The target was a STAS/SEC14 domain-containing protein from an unclassified Oleiphilus.

Target sequence: MSTFISSPSSSAEGGSRVETTNFVIDAKHDILTIDMLGTWNEGNTLDYVASYKRLVHRYFTREWACVINLKGMDMLLSESFQIETLKALNAWSYIKGMKAIAVVFSSNNRSHLLYQFEEIFKVKHPYATSVCLSEFEASQWLDSQGFKMKTLNSSPKLTSIAV

Starting nanobody: QVQLQESGGGLVQPGGSLRLSCAASGLTSSDNDMGWFRQAPGKEREFVAMIQWSDGSTDYADSVKGRFTISRDNGKNTVYLQMDSLKPEDTAVYYCAALTFTRLTGGTYEYYWSWGQGTQVTVSS

This is the structural model for those sequences.
């Protein structure tokens, strides 16, 4: 008898994170971080909305911000339905306290994504938006909006620090 | 003010070829991406091809890969779309498009699309 039960899994923090083939959504602190991946159809758009709303409902009680990373995205297949659905999600998010969206667009320029998402980026809305070409630029812009990206949702140990 | 002028559309038999040209004027820099979209009757406008001005990289819709080739003149604001092995489903109005980025204070961007008036391509058996 010499069984050590070790937990080698490092994914135990999955309560604030949803990961699928077409998206990763992570709620940390007051920022919702999203990677959109691959080619989207109506089905995974609806799955995205459901997962998005569950995380917001569970984890956000005050003002929050969103980072949407499009660098891994290919295209939307049902453009009209998907754009209207995502516009509705953004309106819902504002009602739930969202104040800013930073969109990270690929430096490898997928111009058709900017065309497909134009109505979302250009329609007048009550929250702040910015188009960025890097995650660093997005983090700096969100900081200027009052939302800090670099802090992990770990419990910092508050002690007196010399220096 | 950006203005785009397409030319080269017309009627062609299936399997044939056409070359579209688009001349741009009023661009404030050579850092604009340029390309082509198309719209068939009763359908939404769809992406065809783009060429990035910064490094010349190209992107194509899956439906045209291997048949269409986008290119540009060095140092000139003119792009071309060589369309080979044309099919009836390629019938559409083809629009030249230019995407312009303007860098804002703080390292973020505004962007604008400019569009030509379109040129008809008809592939008919």

All structures and effects on binding described here were computed, and none was tested experimentally.

## Trial 1: Met50

Tyrosine went in place of Met50, a CDR2 residue that rested against the target's Ser111. Predicted binding was far weaker, so the starting design remained the reference. The variant could not be placed reliably on the target, perhaps because a rigid ring did not fit where flexible methionine had.

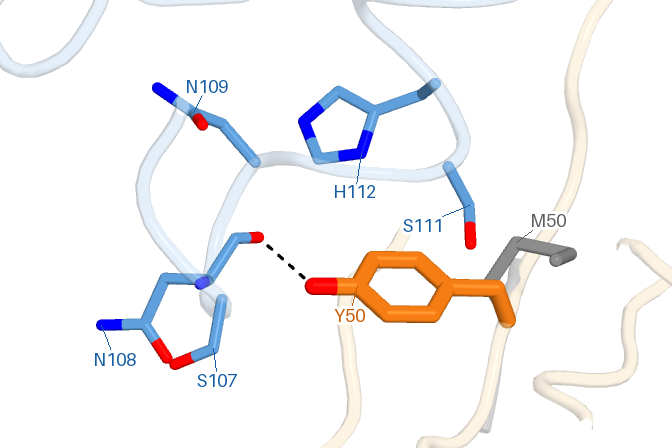
Binder Met50 (old side chain, gray) and tyrosine (new, orange), with target residues including Ser111 and His112 (blue). These views use one predicted model apiece and draw its polar contacts as dashes; a bond that most other predictions lack is treated as absent in the text.

## Trial 2: Gln52

The swap was asparagine in place of CDR2's Gln52, which hydrogen-bonded to the backbone of target Asn108. It was computed to be favorable and became the reference. Asn52 only grazed target Ser107, so the contacts did not explain the gain.

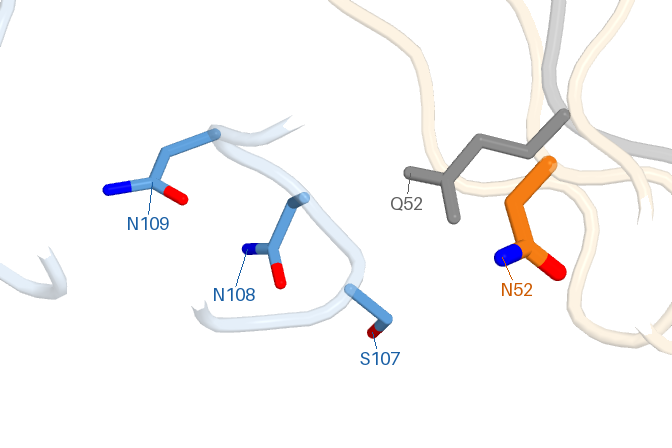
Asparagine in place of binder Gln52, beside target Ser107, Asn108 and Asn109.

## Trial 3: Leu99 and Tyr111

CDR3 took tyrosine in place of Leu99, which touched target Ser111, and leucine in place of Tyr111, which lay against target Leu114, Lys122 and Val131. The pair was predicted to be very harmful. No dependable binding arrangement emerged; crowding at 99 or loss of the ring at 111 could have been responsible.

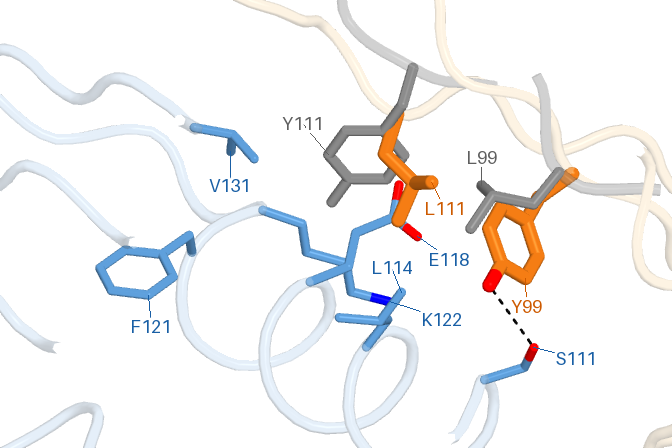
Tyrosine in place of binder Leu99 and leucine in place of Tyr111, with target Ser111, Leu114, Lys122 and Val131.

## Trial 4: Asp33 and Tyr111

Isoleucine went in place of CDR1's Asp33, a hydrogen-bond partner of target Ser111, and asparagine in place of Tyr111, on the target's Leu114, Lys122 and Val131. The result was far inferior by the score. Its placement was uncertain, plausibly because a polar bond and aromatic packing were removed together.

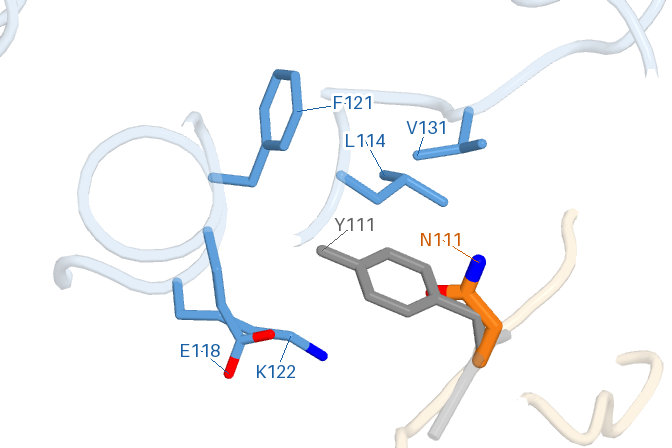
Asparagine in place of binder Tyr111, overlaid on the reference pose near target Leu114, Lys122 and Val131.

## Trial 5: Tyr109 and Trp113

This trial put lysine in place of Tyr109 and asparagine in place of Trp113, both in CDR3. The tyrosine had hydrogen-bonded to target Glu137, while the tryptophan covered target Ser111 and Tyr115 and hydrogen-bonded to Glu118. Predicted binding became much weaker, with no trustworthy model of the complex. Losing an indole that both packed and bonded was a likely cause, though that swap was never isolated.

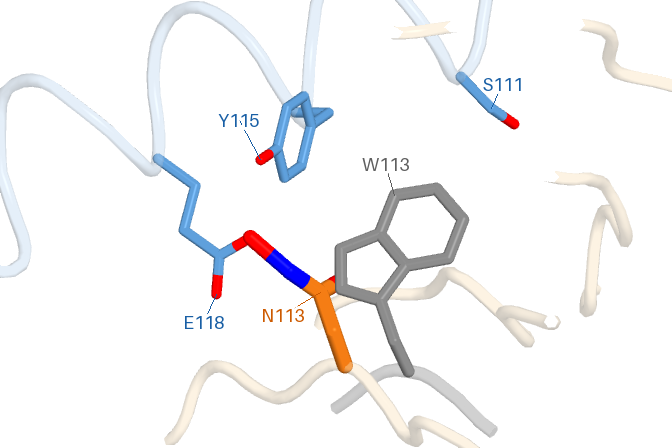
Asparagine in place of binder Trp113, with target Ser111, Tyr115 and Glu118.

## Trial 6: Asp55 and Glu110

Histidine went in place of CDR2's Asp55, which brushed target Ser107, and tryptophan in place of CDR3's Glu110, which had no consistent partner. Together they were computed to be unfavorable. His55 still only brushed that serine and Trp110 found no lasting contact, leaving the loss unexplained.

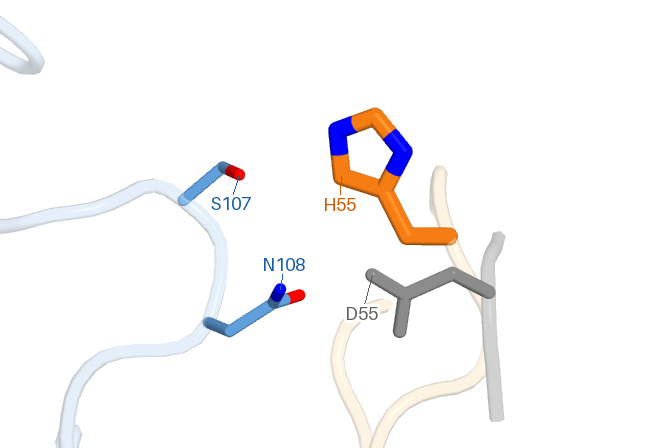
Histidine in place of binder Asp55, near target Ser107 and Asn108.

## Trial 7: Tyr111

Phenylalanine in place of Tyr111 removed just the hydroxyl from the ring facing target Leu114, Lys122 and Val131. This was predicted to be strongly harmful. Phe111 met target Glu118 and Val131 and made a backbone hydrogen bond with Lys122, but left Leu114. The hydroxyl may have helped seat the ring in this partly polar patch.

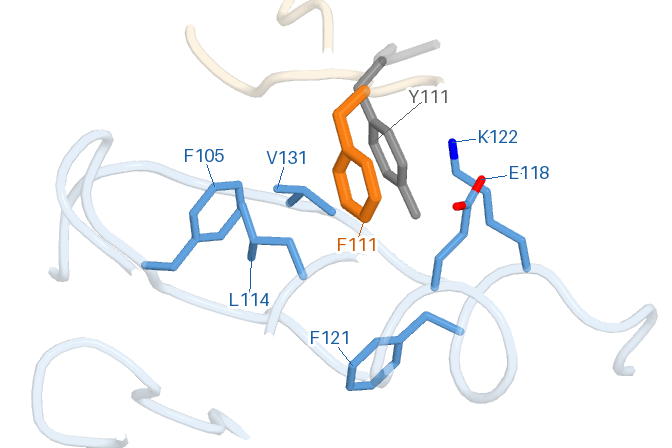
Phenylalanine in place of binder Tyr111, among target Leu114, Glu118, Lys122 and Val131.

## Trial 8: Asp55 and Tyr111

Glutamine in place of Asp55, at the edge of target Ser107, accompanied asparagine in place of Tyr111, over target Leu114, Lys122 and Val131. By the score, the variant was greatly inferior to the reference. Gln55 held no steady contact, while Asn111 kept target Leu114 and made a backbone hydrogen bond with Lys122 but lost Val131. A small amide probably could not span the patch, although either swap may have contributed.

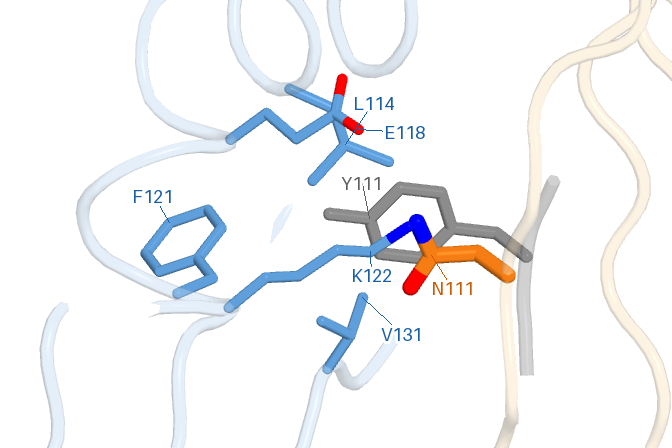
Asparagine in place of binder Tyr111, with target Leu114, Lys122 and Val131.

## Trial 9: Tyr111

Next came tryptophan in place of Tyr111, offering a larger ring to target Leu114, Lys122 and Val131. Predicted binding was much weaker. Trp111 kept those partners, adding target Glu118 and a backbone hydrogen bond with Lys122. Binder Phe101 and Tyr109 also gained packing, while framework Arg45 lost target Tyr115. The contacts gave no clear explanation, but precise fit seemed to matter more than added surface.

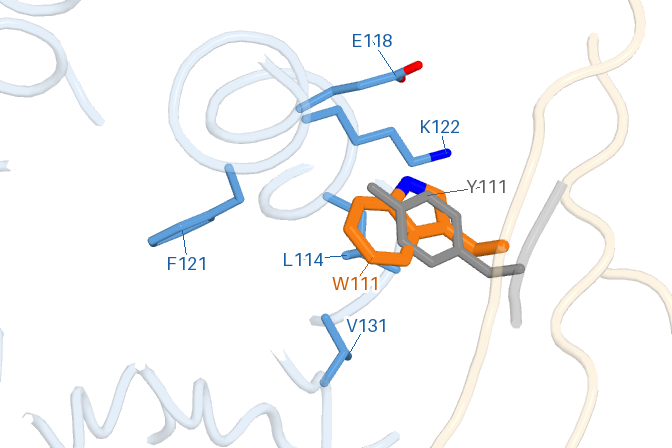
Tryptophan in place of binder Tyr111, against target Leu114, Glu118, Lys122 and Val131.

## Trial 10: Tyr109

Glutamate was tried in place of Tyr109, the hydrogen-bond partner of target Glu137. The swap was predicted to be harmless, without displacing the reference. Glu109 scarcely reached target Val131, and binder Asp59 lost its hydrogen bond to target His112. Apparently neither bond was essential in this background.

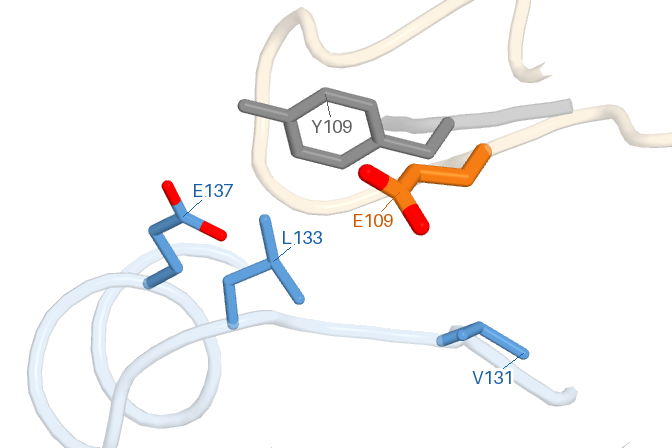
Glutamate in place of binder Tyr109, near target Val131, Leu133 and Glu137.

## Trial 11: Ser57 and Leu99

Isoleucine went in place of CDR2's Ser57, which skimmed target Asn108, and phenylalanine in place of Leu99, against target Ser111. The combination was computed to be highly unfavorable, and no convincing pose was found. As in trial 3, a ring at 99 may have crowded that serine, but both trials included another swap.

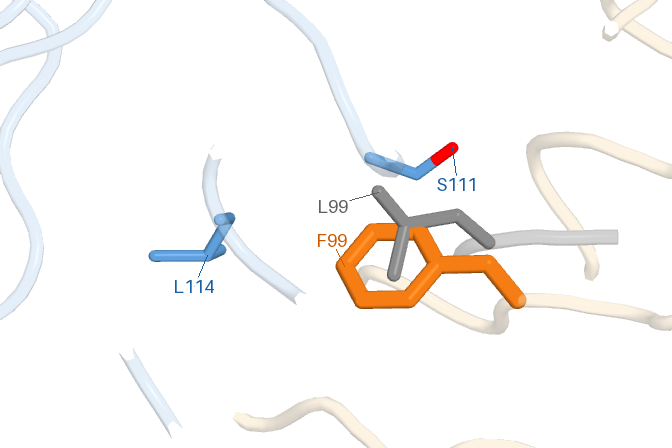
Phenylalanine in place of binder Leu99, with target Ser111 and Leu114.

## Trial 12: Asp59 and Thr108

The swaps were glutamine in place of CDR2's Asp59, hydrogen-bonded to target His112, and serine in place of CDR3's Thr108, resting on target Trp141. Predicted binding was stronger, and both joined Asn52 in the reference. Gln59 lay against target Asn108 and Asn109, Ser108 stayed on Trp141, and binder Gly106 gained a backbone-to-backbone hydrogen bond with that tryptophan. Either glutamine's longer reach or a closer-settling CDR3 could have helped.

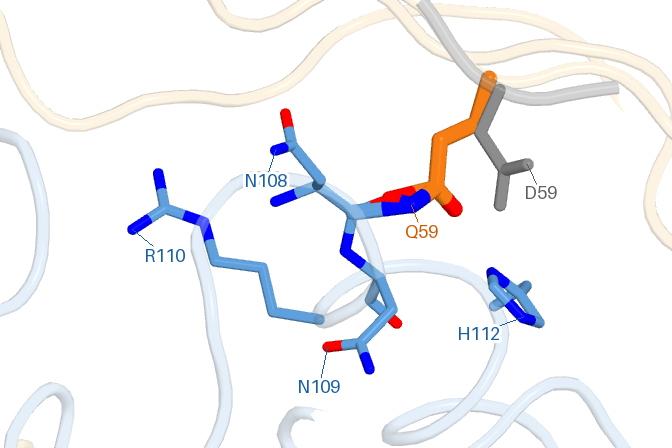
Glutamine in place of binder Asp59, beside target Asn108, Asn109 and His112.

## Trial 13: Tyr109 and Tyr111

Glutamate went in place of Tyr109 and phenylalanine in place of Tyr111. In the new reference, Tyr109 paired backbones with target Val131, touched Leu133 and Glu137, and hydrogen-bonded to the latter; Tyr111 covered target Leu114 and Val131. The variant was inferior by the score. The binder shifted, losing its Gly106 and Ser108 contacts with target Trp141, and Phe111 lay among target Leu114, Glu118, Phe121 and Lys122. Glu109 sat near target Glu137, suggesting repulsion, although that swap alone had earlier been tolerated and the phenylalanine had not.

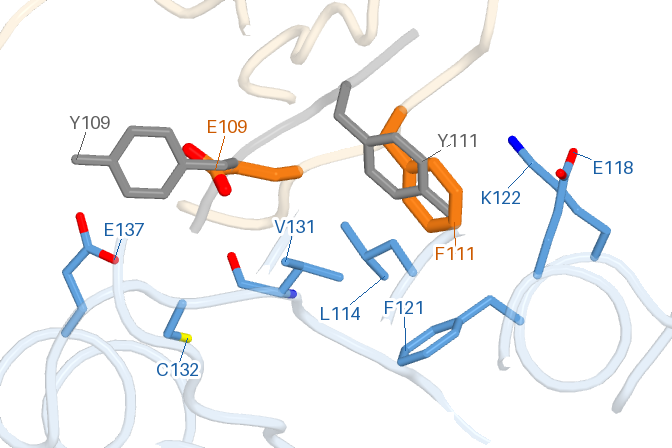
Glutamate in place of binder Tyr109 and phenylalanine in place of Tyr111, with target Leu114, Lys122, Val131 and Glu137.

## Trial 14: Gly107

CDR3 received tyrosine in place of Gly107, which lightly touched target Cys132, Glu137 and Gln140. Predicted binding was essentially unchanged, and the reference stood. The ring leaned on target Glu137 and Gln140, but binder Gly106 and Ser108 let go of target Trp141, so gain and loss may have canceled.

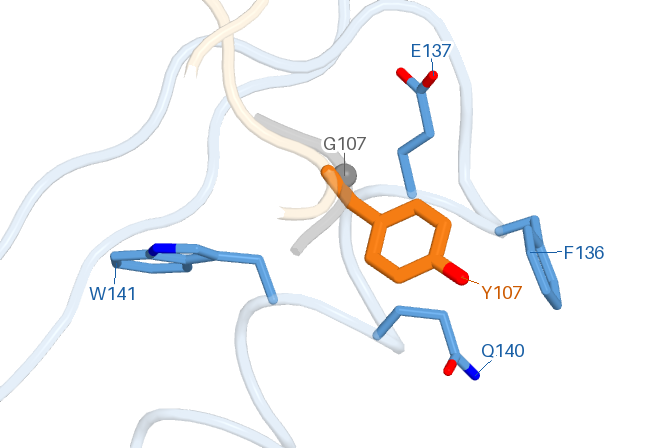
Tyrosine in place of binder Gly107, near target Glu137, Gln140 and Trp141.

## Trial 15: Ser108

Glycine in place of Ser108 removed the side chain next to target Trp141. It was computed to be about neutral and was not kept. Gly108 only skimmed the target strand from Ser130 to Cys132. Binder Gly106 lost its bond to target Trp141 and Tyr109 its packing against Glu137, perhaps offset by new contacts between Tyr111 and target Lys122.

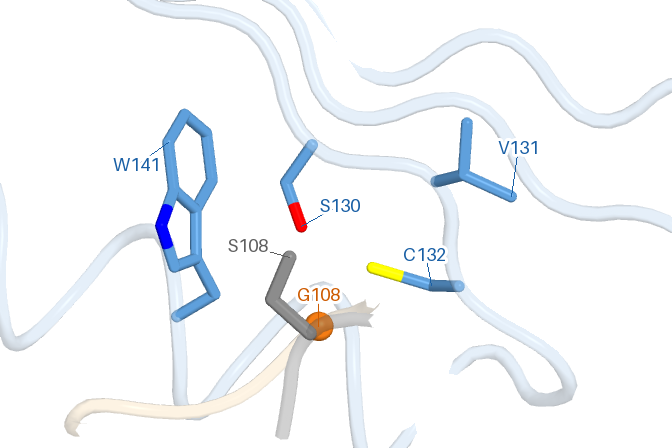
Glycine in place of binder Ser108, with target Ser130, Val131, Cys132 and Trp141.

## Trial 16: Asn32 and Phe101

Phenylalanine went in place of CDR1's Asn32, which grazed target Arg110, and leucine in place of CDR3's Phe101, which contacted target Arg110, Leu114 and Leu133. The pair was predicted to be helpful and was carried forward. Phe32 remained marginal, Leu101 kept target Arg110 and Leu133, and binder Tyr109 gained packing against target Val131. The smaller leucine may have let CDR3 settle, but the two swaps were not separated.

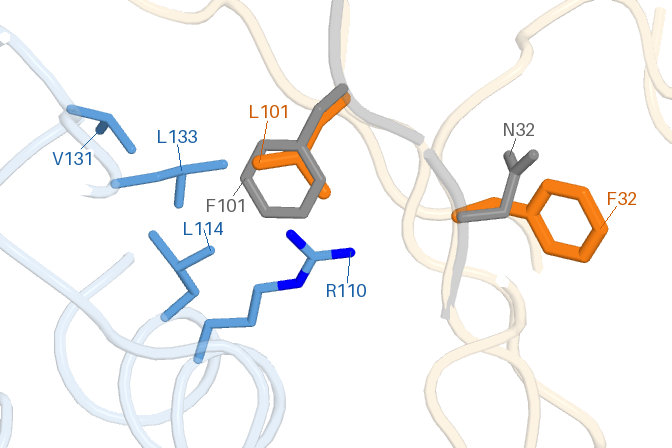
Phenylalanine in place of binder Asn32 and leucine in place of Phe101, with target Arg110, Leu114, Val131 and Leu133.

## What the predictions favored

The best design combined Phe32, Asn52, Gln59, Leu101 and Ser108. Its predicted binding was far stronger than at the start, and its interface was modeled with confidence.

Final sequence: QVQLQESGGGLVQPGGSLRLSCAASGLTSSDFDMGWFRQAPGKEREFVAMINWSDGSTQYADSVKGRFTISRDNGKNTVYLQMDSLKPEDTAVYYCAALTLTRLTGGSYEYYWSWGQGTQVTVSS

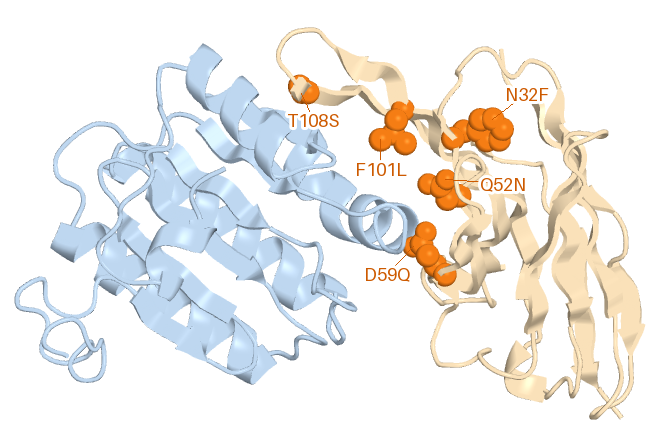
The final complex, with the target pale blue, the binder pale orange and side chains changed from the start as orange spheres.

The predictions favored a close fit around the target helix running from Arg110 to Lys122. Binder Asp31 and Asp33 formed salt bridges with Arg110, and Asp33 also hydrogen-bonded to target Ser111. Nonaromatic, hydrophobic Met50, Leu99 and Leu101 packed around that end of the helix. Farther along, binder Phe37, Trp113 and Trp115 surrounded target Tyr115, with Trp113 bonding to target Glu118. Binder position 111, bridging the helix and target Val131, favored tyrosine even over other aromatics.

On one flank, the preferred CDR2 was polar: Asn52 and Asp55 met target Ser107, and Gln59 finished hydrogen-bonded to target His112. On the other, binder Arg103 paired with target Glu137, Ser108 bonded to target Ser130, and the backbones of Gly106 and Tyr109 bonded to those of target Trp141 and Val131. Binder positions 107 to 109 tolerated the single swaps tried, without benefit.

The predictions argued most directly against replacing binder Tyr111 or putting tyrosine at 50. Less certainly, since the evidence came from paired swaps, they disfavored aromatic rings at 99 and the loss of Asp33 or Trp113.